# Shaping a minibinder against a Xenorhabdus Ig-like protein

The binder covers a patch of strands, a short helix and nearby loops on an Ig-like domain-containing protein from Xenorhabdus. It is a 64-residue minibinder that approaches with its helices 2 and 3.

Target sequence: MDVYINNKFIRFLSYISFLFLPLVSMHVSAAVKLGEVEITSPHPEVNGDGKQAHTYRVKVTDATSGAALPGLSFDRDKVIWQAVHPDGKYDYGQLAKDGKLVFGNQSLTTDKDGYLTTTLSSSVGLDNVQAKLALMTEEGKQESIADSVVNFRAVE

Starting binder: SIAAEVEAAIKNAGPTQKGIDQLDAMIEKTLAVKKATKDPDRSYELMVLMFNLSQAIERNKAQQ

Predicted starting complex, target first:
């Protein structure tokens, strides 16, 4: 009797432990990691016409477990979306300052699949725009970054 | 202004440890201004400046 009961209890604990491991990792880790930028725009070439946009999404994962972190909210000032102009070394923080590059509303809470999302459009043709997402620490250091290079086709 | 100081620091810092230390010091200065700031929009702008400094540090490290 005791041996049989102990075996069932051990197997039950194994199931409980297996079911909770991903959940515990999601709640325990303070450190996160950004995946690569995924472009889900319907257009492989996006016109620089102020109307078409690249749609960006970046998966947020627990840095230790690799599990996606859905429904995770960030303070606004810790989520930096940046578009860098291709020919200006001094434009490191210009976020559509001249009105040429425009982000759509950036999300601050990961979606059901663990993604942060935004859109980026340009009113002119631009090549080699560097689009970045950075997560920042309280100390003003970048914790994780994801970036890509995109183009906006010149239109006549 | 702190924004002008950050811009100048990025422009003038070389790809040396001294240049990287100067950019790190500018992050600390900007963070001190942010901690004294109560306006959430200004706080965000100051974090963007620190991100720009962090990017400059990473670029300069890659050139060492």
């Amino acid at each position: 009797m005791d041996v049989y009961i102990n075996n069932k209890f051990i197997r039950f604990l194994s199931y409980i432990s297996f079911l909770f491991l991903p959940l515990v990792s999601m709640h325990v880790s303070a450190a996160v990691k950004l995946g690569e930028v995924e472009i889900t725009s319907p257009h492989p070439e996006v016109n620089g016409d102020g109307k078409q946009a690249h749609t960006y999404r970046v998966k947020v994962t627990d840095a230790t477990s690799g599990a996606a972190l859905p429904g995770l909210s960030f303070d606004r000032d810790k989520v930096i979306w940046q578009a860098v102009h291709p020919d200006g070394k001094y434009d490191y923080g210009q976020l559509a300052k001249d009105g040429k590059l425009v982000f759509g509303n950036q999300s601050l809470t990961t979606d059901k699949d663990g993604y942060l999302t935004t859109t980026l459009s340009s009113s002119v043709g631009l090549d080699n725009v560097q689009a970045k997402l950075a997560l920042m620490t309280e100390e003003g250091k970048q914790e994780s970054i994801a970036d890509s290079v995109v183009n906006f086709r010149a239109v006549e | 202004s702190i924004a002008a100081e950050v811009e100048a620091a990025i422009k003038n810092a070389g790809p040396t440890q001294k240049g990287i230390d100067q950019l790190d010091a500018m992050i600390e200065k900007t963070l001190a201004v942010k901690k004294a700031t109560k306006d959430p929009d200004r706080s965000y702008e100051l974090m963007v400046l620190m991100f720009n400094l962090s990017q400059a540090i990473e670029r300069n490290k890659a050139q060492q």

All structures here are computed, and each mutation's effect is inferred from those predictions rather than measured. Every candidate is made from, and compared with, the best design so far. Mutations are always in the binder.

## Along helices 2 and 3

Problem 1. What do Y44→F and M50→F, both in helix 3, do?

Solution. They are expected to hurt greatly. Y44 originally rests on target R76, D77 and I80, and M50 on target G140. The candidate cannot be placed reliably, so contacts offer no explanation.

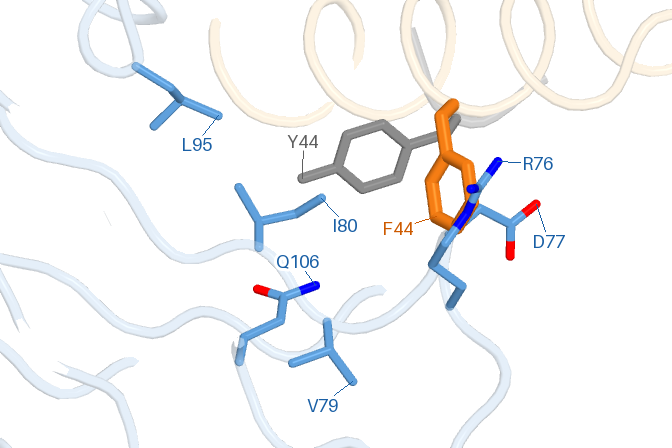
Y44→F overlaid on the earlier pose near target R76, D77 and I80, with the old side chain gray, the new orange and target residues blue. Here and below, any dashes link polar atoms that lie close in one sampled model; the discussion ignores those that don't recur across predictions.

Problem 2. How do D24→G and L31→A in helix 2 fare?

Solution. Little change is expected. The salt bridge to target K141 disappears, A31 only grazes target E139, and binder N52 loses its hydrogen bond to target Q82. These contacts seem dispensable.

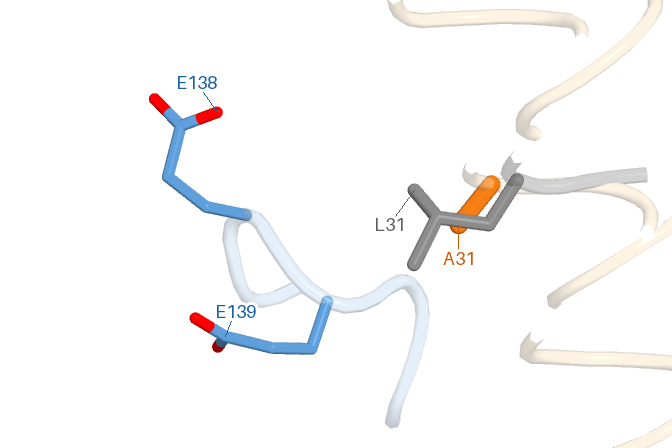
L31→A beside target E138 and E139.

Problem 3. What about L31→F in helix 2 with N52→A in helix 3?

Solution. The pair is expected to hurt badly. F31 reaches target E138 as well as E139, while A52 gives up the Q82 bond. Since that bond was just lost harmlessly, a bulky ring against acidic residues is a plausible cause.

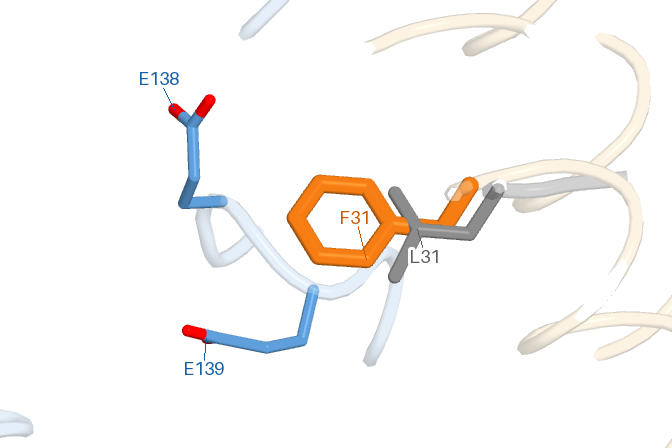
L31→F beside target E138 and E139.

Problem 4. What follows from V48→A and N52→Y in helix 3?

Solution. The expected effect is neutral. Position 48 shifts from target I80 to Y92, and Y52 trades the Q82 bond for contact with target Y90. Gains and losses may cancel.

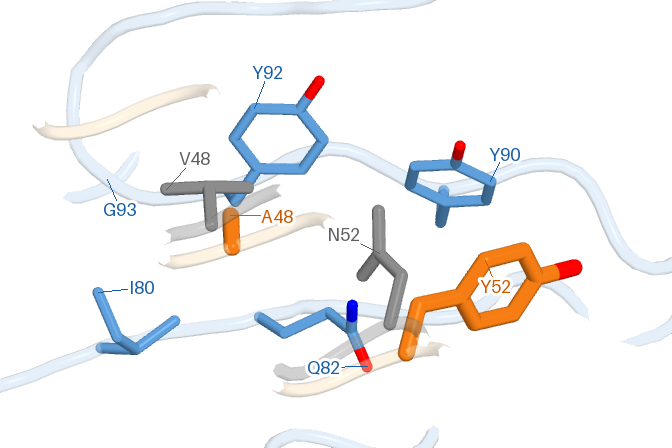
V48→A and N52→Y near target I80, Q82, Y90 and Y92.

## Facing the target's short helix and the G140 loop

Problem 5. How does L31→V combine with Y44→F?

Solution. This is expected to help, and becomes the best design so far. V31 still touches target E139. F44, lacking the hydroxyl, leaves target R76, keeps D77 and I80, and reaches Q94 and L95. Either mutation could be responsible, but F44 is evidently tolerable, casting suspicion on M50→F in the first candidate.

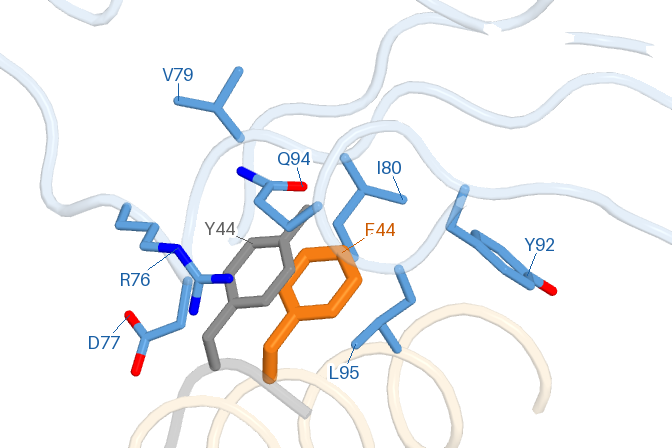
Y44→F among target D77, I80, Q94 and L95.

Problem 6. What happens with I27→F in helix 2 and D41→W in helix 3?

Solution. A large loss is expected. F27 lies against target G140 and K141, as isoleucine did. W41 touches target R76 but cannot replace aspartate's salt bridge, and binder D24 loses its bridge to K141. Lost charge pairing at 41 or crowding at 27 could explain it.

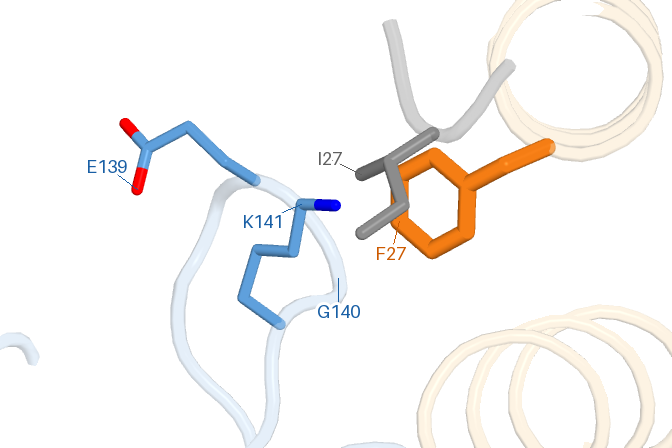
I27→F beside target G140 and K141.

Problem 7. And I27→Y with M50→S?

Solution. These are expected to hurt severely. Y27 hydrogen-bonds to the target backbone at E139, G140 and K141, and S50 to that of G140, while the D24 salt bridge goes. The new bonds may not repay the loss of methionine's nonpolar cover, since polar groups must shed water to form them.

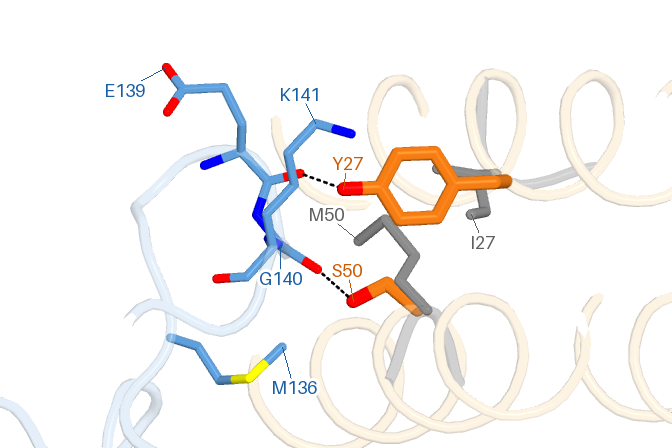
I27→Y and M50→S near target E139, G140 and K141, with the old binder overlaid on the new pose.

Problem 8. What do S43→G and M50→H in helix 3 bring?

Solution. They are expected to hurt heavily. Glycine cannot make serine's hydrogen bond to target D77 and tends to weaken helices, while histidine puts a polar ring where methionine met G140. No dependable pose emerges to tell these causes apart.

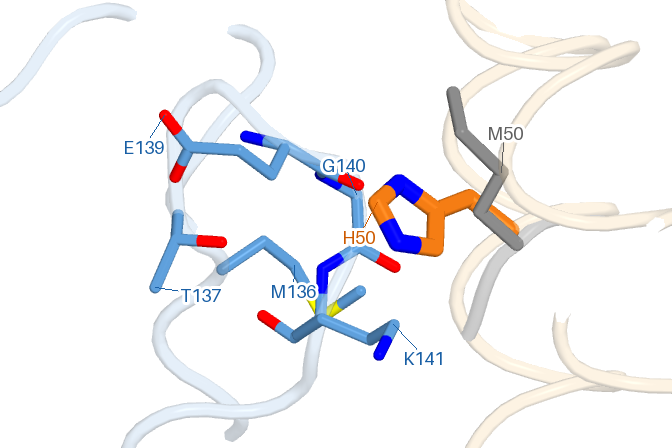
M50→H overlaid on the earlier pose near target M136 and G140.

Problem 9. What is the effect of K18→E in helix 2 with F44→Y?

Solution. No real difference is expected, and F44 stays. Neither residue at 18 engages the target steadily. Y44 retains phenylalanine's contacts and adds target R76. Both rings seem acceptable here, hinting that V31 contributed to the earlier gain.

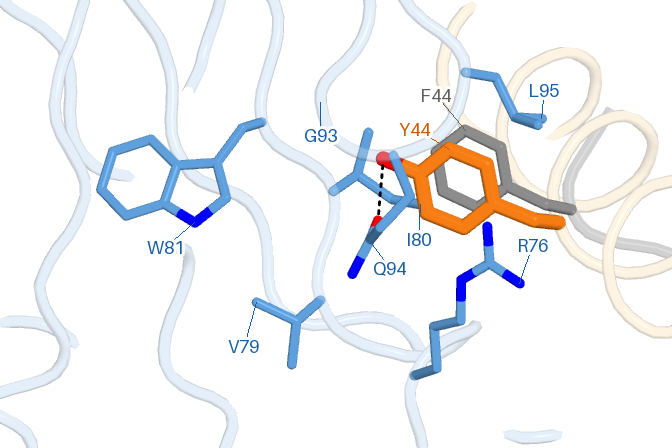
F44→Y near target R76, I80, Q94 and L95.

## Around target Y90 and Y92

Problem 10. How do V48→A and N52→Q fare together?

Solution. They are expected to help, and both are carried forward. Position 48 touches target Y92 before and after. N52 only brushed target Q82 and Y92, whereas the longer Q52 hydrogen-bonds to Y90 and Y92. Its reach probably matters, though alanine may make room for it.

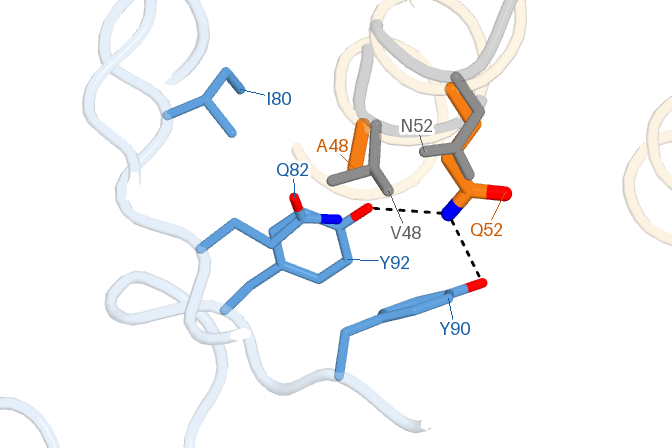
N52→Q and V48→A beside target Y90 and Y92.

Problem 11. What comes of P40→M and F44→W in helix 3?

Solution. The candidate is expected to hurt. M40 leans on target R76 and D77, but position 40's backbone hydrogen bond to R76 is gone. W44 picks up target R76 and G93 while leaving Q94. Binder Q52 loses its Y92 bond and binder K34 nears the like-charged target K78, suggesting that extra bulk shifts the fit.

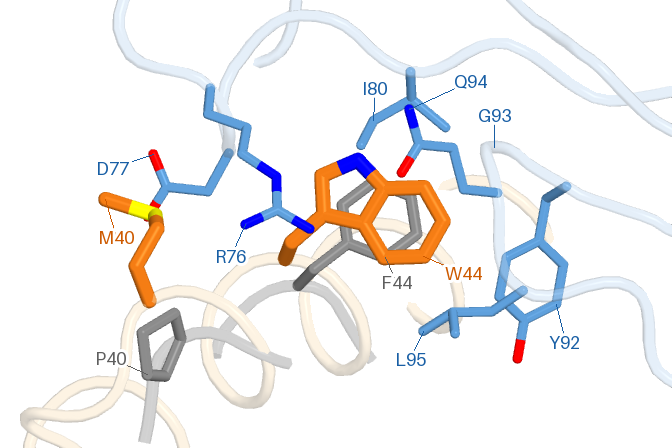
F44→W and P40→M near target R76, D77, I80 and Y92.

Problem 12. What about A48→V with M50→Q?

Solution. This is expected to hurt sharply. Both positions keep their partners, target Y92 and G140, but binder F44 slips off target D77 and I80. Valine served at 48 in earlier designs, so replacing methionine is the likelier culprit.

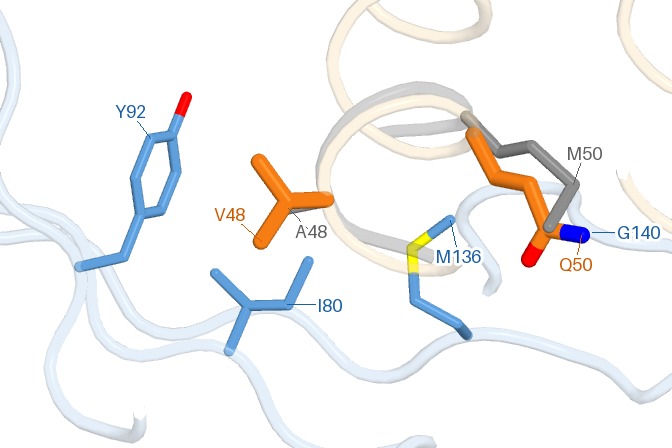
A48→V and M50→Q near target Y92 and G140.

Problem 13. How do K34→R in helix 2 and A48→Y perform?

Solution. They are expected to hurt. R34 keeps the salt bridge to target D77 and adds one to E138. Y48 extends beyond target Y92 to I80 and hydrogen-bonds to Q82, but binder Q52 loses its Y92 bond. The large ring may be getting in glutamine's way.

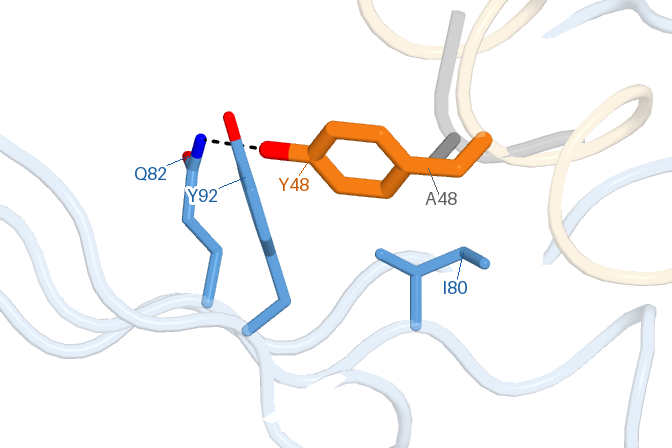
A48→Y among target I80, Q82 and Y92.

## From target K141 across to D77

Problem 14. What do D24→W in helix 2 and S54→N in helix 3 do?

Solution. The pair is expected to help, giving a new best design so far. W24 replaces the salt bridge to target K141 with packing, which suits lysine's long hydrocarbon stem. S54 had only skimmed this loop, whereas N54 hydrogen-bonds to the backbone of target G140 and Q142 and nestles against K141 and Q142. Neither mutation can be credited alone.

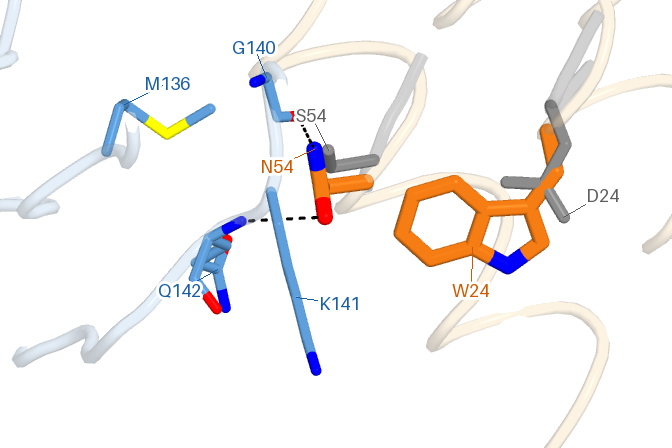
S54→N and D24→W beside target G140, K141 and Q142.

Problem 15. What results from M47→A and Q52→R in helix 3?

Solution. These are expected to hurt. A47 still touches target D77 but no longer reaches M136. R52 lies on target Y90 without glutamine's hydrogen bonds to the tyrosines. Either loss could account for the decline.

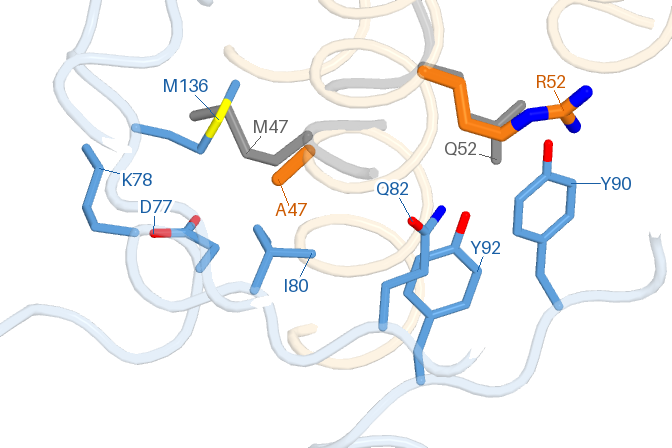
M47→A and Q52→R near target D77, Y90, Y92 and M136.

Problem 16. How does K34→R fare with E45→A in helix 3?

Solution. It is expected neither to help nor to hurt, so neither mutation is kept. R34 again adds a salt bridge to target E138, while A45 loses glutamate's contact with target L95. Arginine looks harmless, which points to Y48 as the trouble in candidate 13.

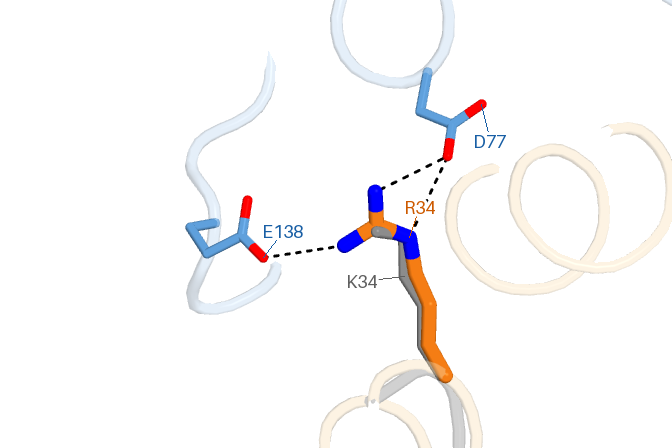
K34→R beside target D77 and E138.

Problem 17. What happens with F44→Y and M47→I?

Solution. They are expected to hurt considerably. Y44 gains target R76 but loses Y92 and Q94. I47 keeps target D77 and M136 and adds I80. Tyrosine was tolerated at 44 earlier, so the stiffer, branched isoleucine is the stronger suspect, although its contacts do not show why.

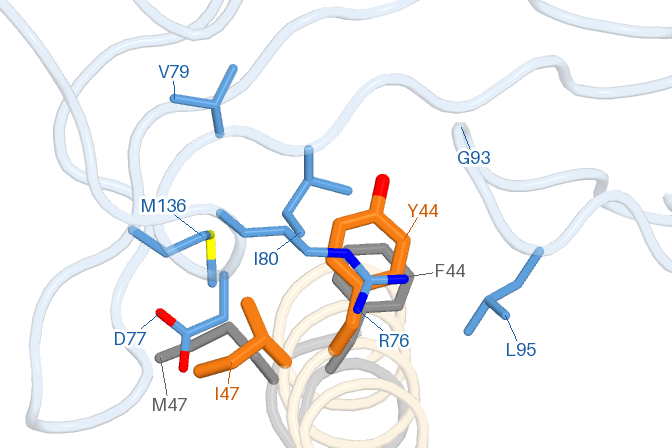
F44→Y and M47→I near target R76, D77, I80 and M136.

## The whole interface

The overall best is candidate 14, whose predicted binding is far better than the starting design's. It carries D24→W, L31→V, Y44→F, V48→A, N52→Q and S54→N, and its interface is modelled with confidence.

Final binder: SIAAEVEAAIKNAGPTQKGIDQLWAMIEKTVAVKKATKDPDRSFELMALMFQLNQAIERNKAQQ

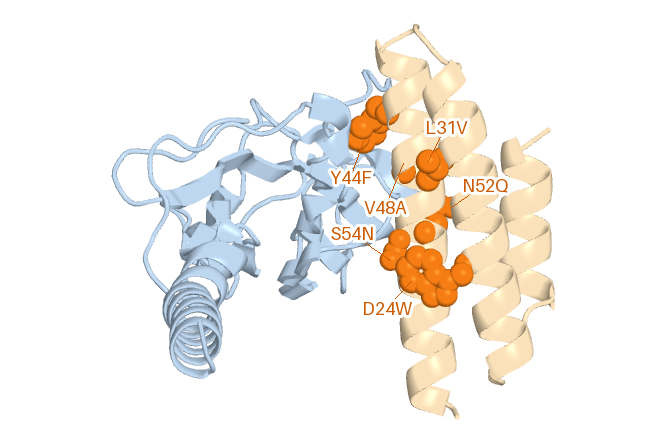
The final complex, with the target pale blue, the binder pale orange and side chains that differ from the start as orange spheres.

The predictions favor a nonpolar center on helix 3: F44 over target I80, Y92 and L95, flexible M47 against M136, and M50 against G140. Binder F51, never varied, covers target I80, A134, M136 and I145. Every candidate replacing M47 or M50 is expected to hurt, though each has a second mutation.

Around that center, they favor a small residue at 48 and polar amides that reach their partners: Q52 to the target's tyrosines and N54 to its loop backbone. Binder K34, P40, D41 and S43 keep polar links to the target's short helix. On helix 2, modest aliphatic residues suit 27 and 31, while 24 accepts tryptophan.

The predictions argue against rings at 27, 31 and 48, and against added bulk or polar contacts that come at the cost of the existing fit.